Designing a minibinder for aspartate 1-decarboxylase

An isoleucine in a loop of bacterial aspartate 1-decarboxylase offers a branched, water-avoiding side chain to a binder. The site also includes a strand running into a proline-rich stretch, and an acidic helix.

Target sequence: MRLVERLKSKIHMARVTEARLDYIGSIAIDEELLDAVGIEPGEMVHVWVMDNGERFQTYVVPAPPGSGEIAVYGAAAHRAQKGHRLIIAATCWTDEWIEPRMVLVNEKNQIVQYLPFQAQAIPVELS

Starting minibinder, 83 residues: SRKAFFQIVAEYFLKNYGDKLSPETRKLLKDFIKKVKAGELTYEEKYEEYLEIQGAIFKDLAEGKSIEEIQEFEDKAHAALSQ

This is the structural model for those sequences.
Amino acid sequence: MRLVERLKSKIHMARVTEARLDYIGSIAIDEELLDAVGIEPGEMVHVWVMDNGERFQTYVVPAPPGSGEIAVYGAAAHRAQKGHRLIIAATCWTDEWIEPRMVLVNEKNQIVQYLPFQAQAIPVELS
Amino acid sequence: SRKAFFQIVAEYFLKNYGDKLSPETRKLLKDFIKKVKAGELTYEEKYEEYLEIQGAIFKDLAEGKSIEEIQEFEDKAHAALSQ
């Protein structure tokens, strides 16, 4: 059996609602978004910050569903600020093909589109 | 389940760092765990109390520490809580 790291989840263009240094490192994400893309609380996620090119990894805390909250806590708050746009991705190691679950969100972190998996040419709409 | 996440994290810190936490922070953790187990908090209340407790934990464990010491402790917590 040969395991391959595959993209399983992505939240595209999420807006940081709070960034604070004085907490244990984590990212709090509106649970509706976690449910939509299949991220479990406590999973490690990769975060790319569109506005400055920074990257970090941290674990997920579930914020209240429907809150629109995307909060960056701890040392990662040196890399992201309120209003920054994020790509948040989770992977898994599997020997089976999976279809990744991906969403595009608006500036209030509400889902506007479920994105199909494609190797190319997925339009990115900015709201 | 997702309902168990806040309890699991709170129990992790109490178990693994309880002897390094202030009496006030230990009481916050114990009271929080009790309320969560009893179903006394709404989701929003759990989340808000969790954040307050995380701030208290950070103050107790990170205040006066070097950046390297804080990073080491966070790396351990991340690895343990990601399982």

All structures and binding effects described here are computed by a prediction model, not measured at the bench. Binder helix 1 starts against target E31, P41 and P62, helix 3 reaches from target P64 to I24, and helix 4 meets target I24 and Y59. Each trial alters the baseline, the best design so far. Residues belong to the binder unless marked as the target's.

Trial 1. What does Y43->M + F58->H + H78->A do?

Prediction: Binding is stronger, and this becomes the baseline. H58 keeps phenylalanine's contacts with target D22, Y23 and I24, and its polar ring adds a hydrogen bond to the target L21 backbone. The smaller M43 and A78 give up backbone hydrogen bonds but still touch target P62 and Y59, respectively. No single substitution can take the credit.

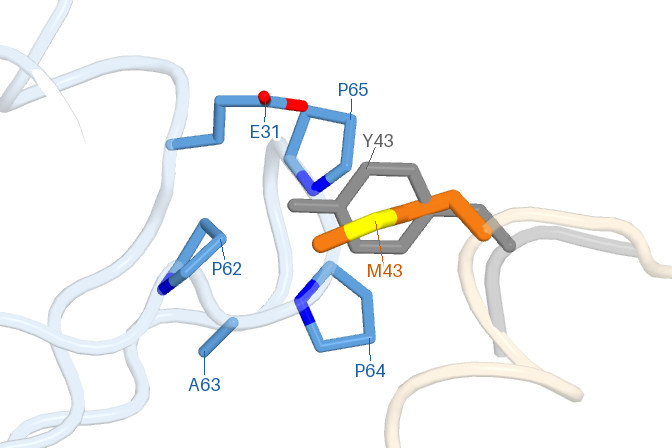
Y43->M beside target E31 and P62 to P65, with the old side chain gray, the new orange and target residues blue. These views use one predicted model apiece and draw its polar contacts as dashes; a bond that most other predictions lack is treated as absent in the text.

Trial 2. Does the charge reversal E44->K matter?

Prediction: Binding is essentially unchanged, and the baseline stays. Either side chain rests against target P64, which has no charge to favor one over the other.

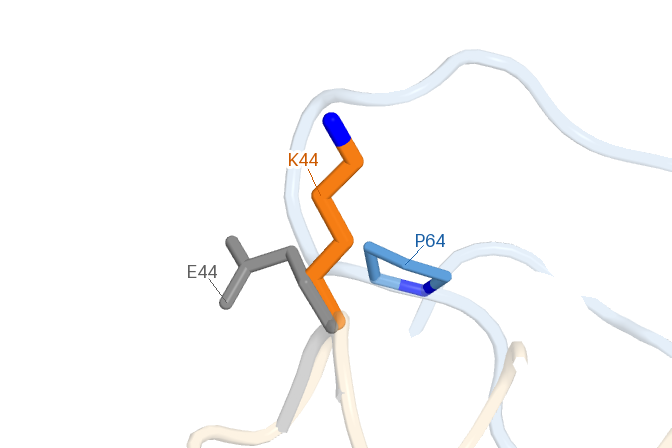
E44->K beside target P64.

Trial 3. How does S1->T + Y50->P + H58->Y + E74->Q fare?

Prediction: Binding weakens. P50 loses tyrosine's contact with target V61, and proline may distort helix 3. Y58 lacks the hydrogen bond to target L21, while Q74 bonds to the target backbone at Y23 and G25 instead of A75.

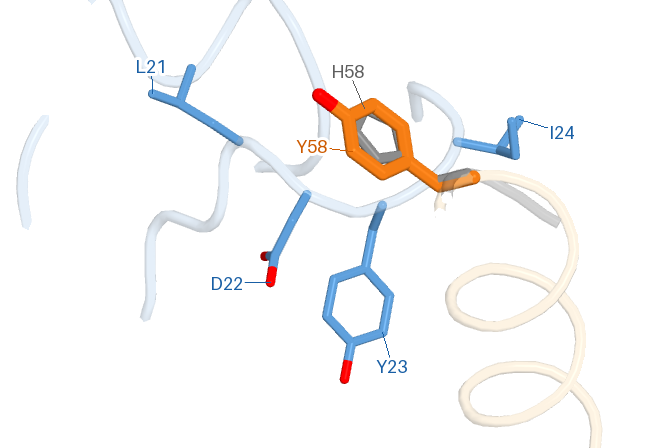
H58->Y beside target L21 to I24.

Trial 4. What follows from R2->P + F5->A + H58->D + F73->V?

Prediction: The result is a predicted loss. P2 cannot form arginine's salt bridges with target E31 and D35, A5 reaches only target P41, and V73 falls short of target I24. D58 loses the bond to target L21 and puts a negative charge near target D22. Any of these could contribute.

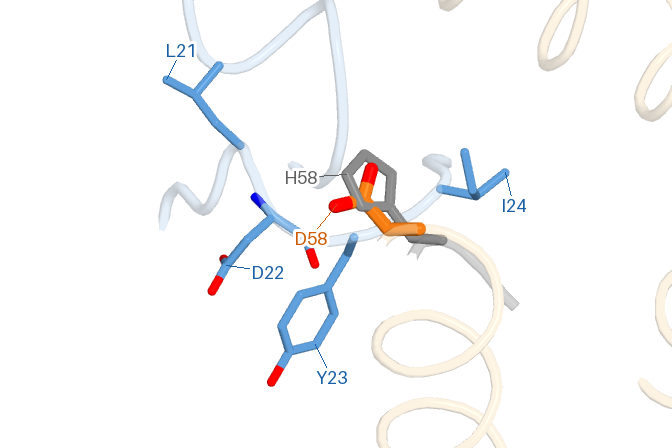
H58->D beside target L21 to I24.

Trial 5. What about R2->G + F13->L + F73->N?

Prediction: Binding is weaker. Glycine removes the salt bridges at position 2, and neither L13 nor N73 stays in contact with target I24. The large phenylalanine rings probably help enclose that isoleucine.

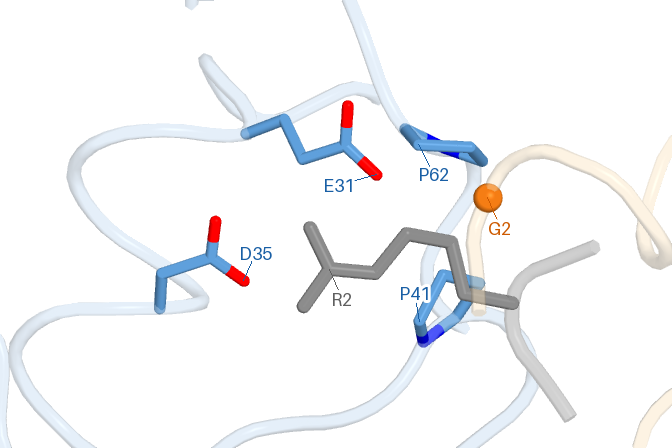
R2->G with target E31, D35, P41 and P62.

Trial 6. What does A62->L do alone?

Prediction: A large predicted gain makes this the baseline. Alanine has no lasting target contact, and leucine only grazes target I24, too little to explain the effect. Elsewhere, Q54 now meets target Y23, I67 meets target H78, and E74 bonds to the target G25 backbone, although R2 leaves target E31. The larger side chain may act indirectly, adjusting how helices 3 and 4 sit.

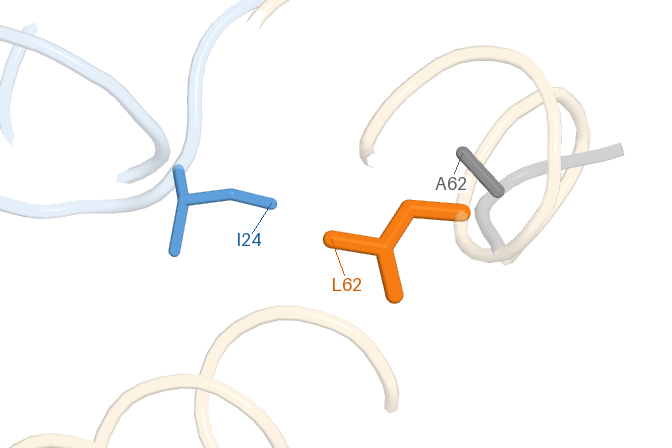
A62->L near target I24.

Trial 7. How does R2->D + L62->I + S82->H compare?

Prediction: Binding is far weaker. D2 brings a negative charge close to target E31, a likely source of repulsion. I62 still grazes target I24 and H82 still meets target M44, but H58 slips off target I24.

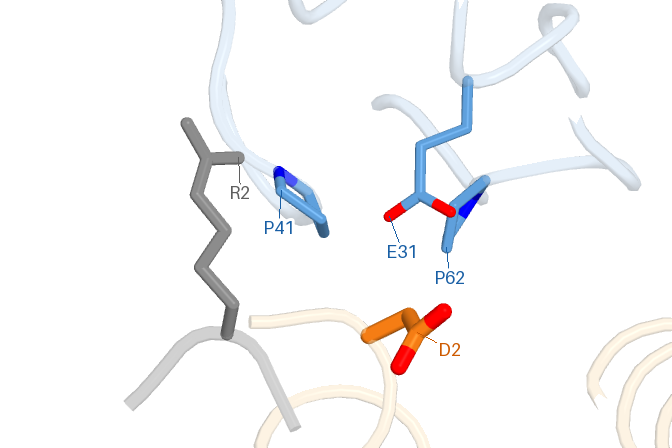
R2->D near target E31, P41 and P62, with the old binder laid onto the new pose.

Trial 8. What happens with K20->E + M43->Y + A78->H?

Prediction: This is a predicted loss. The restored Y43 and H78 regain their hydrogen bonds to the target backbone at P62 and G25, and position 20 stays off the interface. However, F5, Y47 and Q54 lose interactions with target Y59, Y73 and Y23, respectively. The bulkier residues may buy local bonds at the expense of the wider fit.

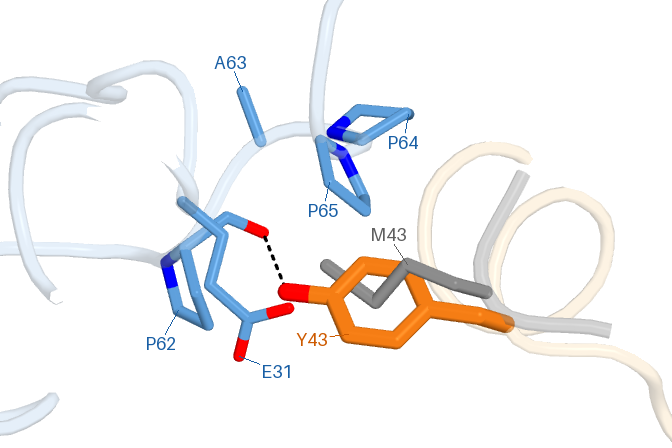
M43->Y beside target E31 and P62 to P65.

Trial 9. Where does F6->L + E44->K + Y47->F + I67->L lead?

Prediction: Binding strengthens, and all four substitutions enter the baseline. L6 reaches target V61 as well as P62. F47 gives up hydrogen bonds to target E69 and Y73 but adds contact with target P62. K44 only brushes target P64, and L67 keeps target H78 while leaving target A75. Better nonpolar packing along the strand is a plausible cause, though no substitution is isolated here.

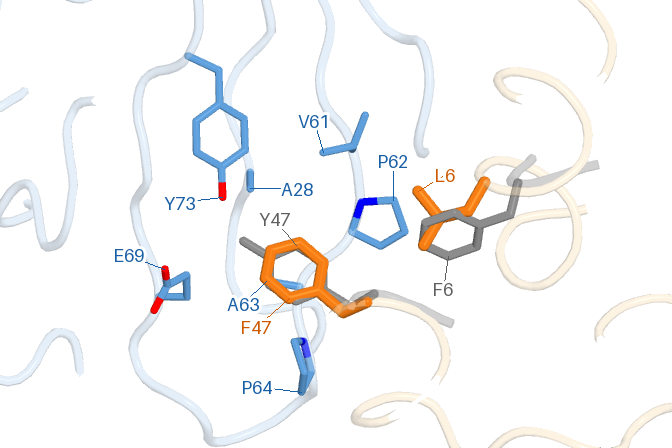
Y47->F + F6->L among target A28, V61 to P64, E69 and Y73.

Trial 10. Does Q71->E change anything?

Prediction: Binding holds about level, so the baseline keeps Q71. Both side chains merely skim target A75, probably too lightly for the added charge to matter.

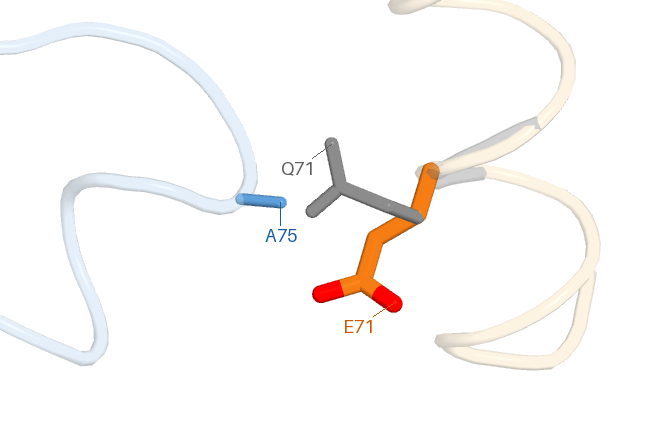
Q71->E near target A75.

Trial 11. What comes of F13->I + Q54->H + L67->R + E74->H?

Prediction: The predicted loss is large. In the baseline, F13, Q54 and E74 surround target I24, the latter two also bonding to the target backbone, while L67 meets target H78. The variant cannot be placed reliably on the target, so its contacts offer no explanation.

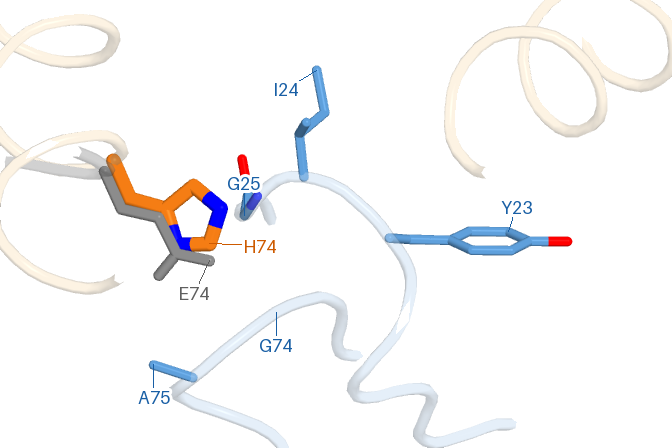
E74->H with target Y23 to G25, G74 and A75.

Trial 12. What is the effect of K15->E?

Prediction: Binding is much the same, and the baseline stands. Neither side chain at this helix 1 position keeps contact with the target.

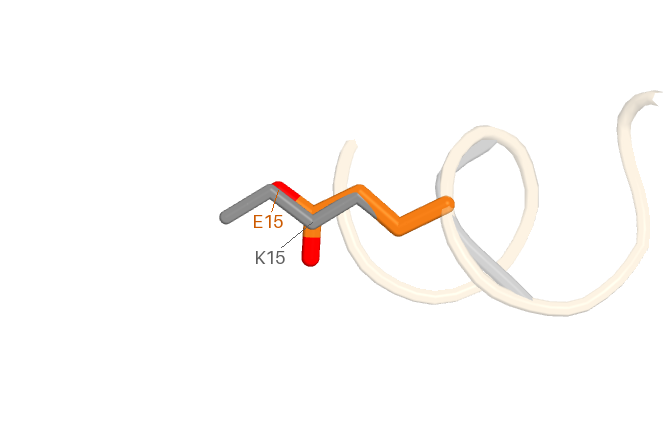
K15->E, with no target residue near enough to draw.

Trial 13. How does L6->I + M43->V + I57->V + H58->E turn out?

Prediction: Binding becomes much weaker. I6 hardly reaches target V61, and V43 keeps only target P64 from methionine's broad patch. V57 still touches target I24, but E58 loses the bond to target L21 and sits by the acidic target D22. Reduced packing and charge repulsion may both contribute.

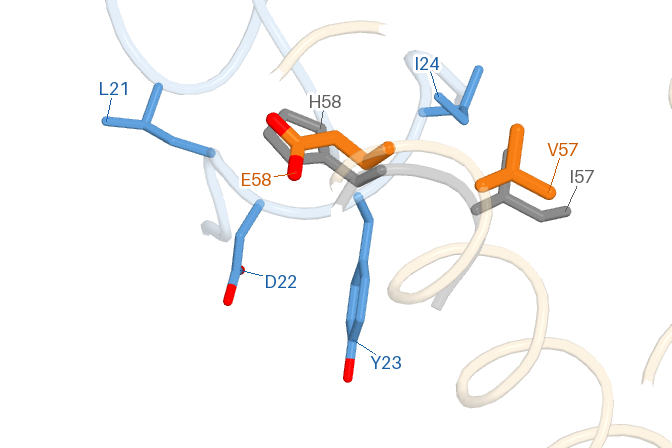
H58->E + I57->V beside target L21 to I24.

Trial 14. What does E74->H do by itself?

Prediction: It brings a large predicted loss. Glutamate lies against target I24 and hydrogen-bonds to the target backbone at G25 and A75. Histidine trades these for a bond to target T58, and H58 also loses target I24. Glutamate's bridge between two target loops appears important, and its removal may explain much of trial 11.

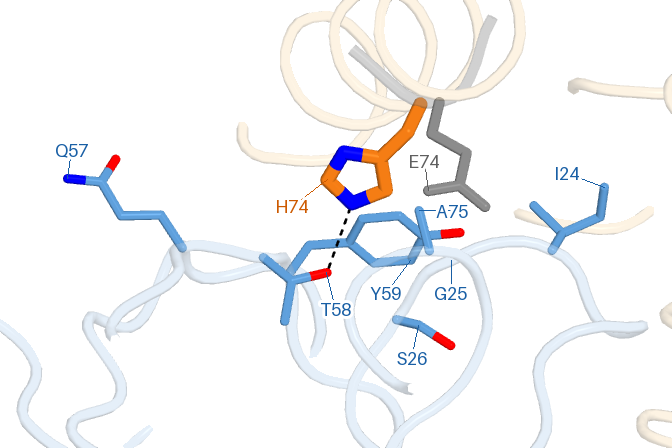
E74->H among target I24, G25, T58, Y59 and A75.

Trial 15. What results from F5->W + F13->N + L51->I?

Prediction: Binding falls sharply. W5, though larger, loses target Y59, and the small, polar N13 loses target I24. I51 retains leucine's partners, but Q54 loses target Y23 and its bond to the target I24 backbone. The pocket around that isoleucine seems to loosen.

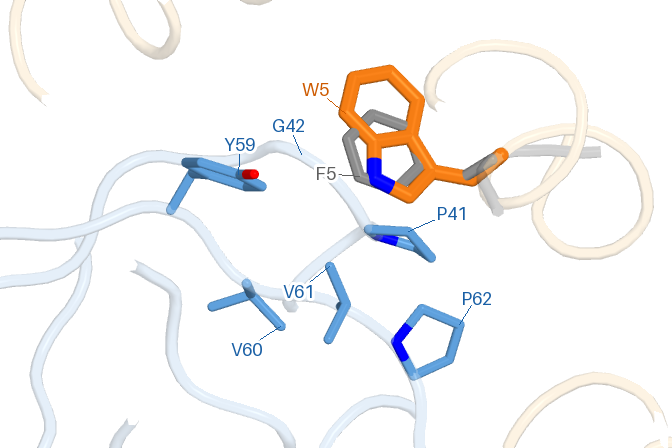
F5->W beside target P41, G42 and Y59 to P62.

Trial 16. How does F47->Y + Q54->N + E74->I perform?

Prediction: Binding is far weaker than the baseline's. Y47 recovers hydrogen bonds to target E69 and Y73, and N54 keeps glutamine's contacts. The nonpolar I74 side chain cannot bond to target G25 or A75, and H58 loses target L21 and I24. Given trial 14, position 74 is the likeliest cause.

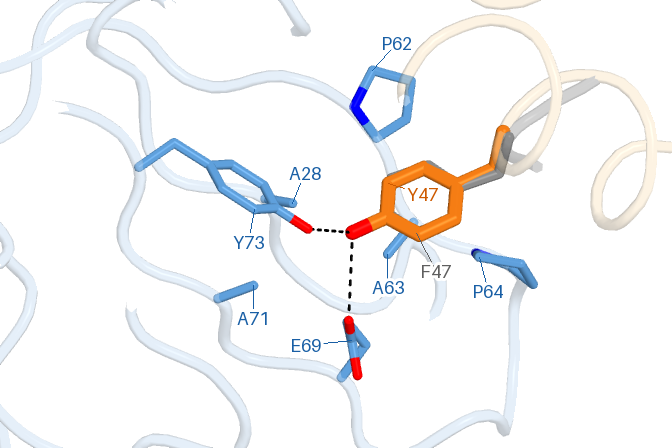
F47->Y among target A28, P62 to P64, E69 and Y73.

The best design is that of trial 9, with predicted binding far stronger than at the start. It carries F6->L + Y43->M + E44->K + Y47->F + F58->H + A62->L + I67->L + H78->A.

Final sequence: SRKAFLQIVAEYFLKNYGDKLSPETRKLLKDFIKKVKAGELTMKEKFEEYLEIQGAIHKDLLEGKSLEEIQEFEDKAAAALSQ

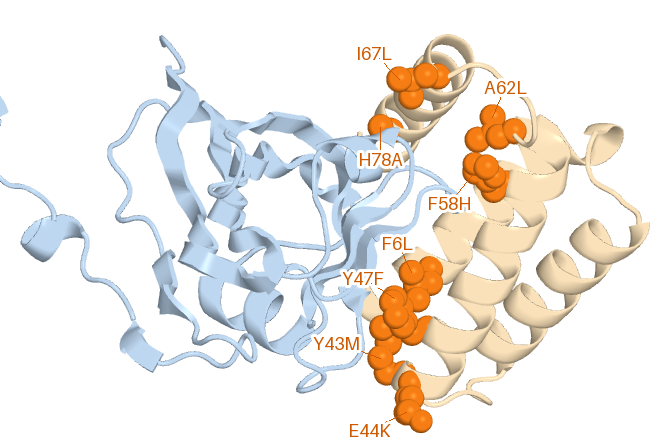
The final complex, with the target pale blue, the binder pale orange and side chains that differ from the start as orange spheres.

The predictions favor enclosing target I24 with nonpolar F13, I57 and F73, while Q54, H58 and E74 hydrogen-bond to the backbone of its loop. Glutamate at 74 and leucine at 62 have the clearest support, from single substitutions, although leucine seems to act indirectly.

The other preferences are inferred from combined substitutions. Along target V61 to P65, the predictions favor nonpolar packing from F5, L6, M43, F47 and the ring of Y50. They also favor a small alanine at 78 against target Y59, and arginine at 2 by the acidic helix. Charge changes at 15, 44 and 71 matter little. Designs are predicted to fare worse with acids at 2 or 58, proline at 50, smaller residues at 13 or 73, or a replacement for E74, even one that forms new hydrogen bonds.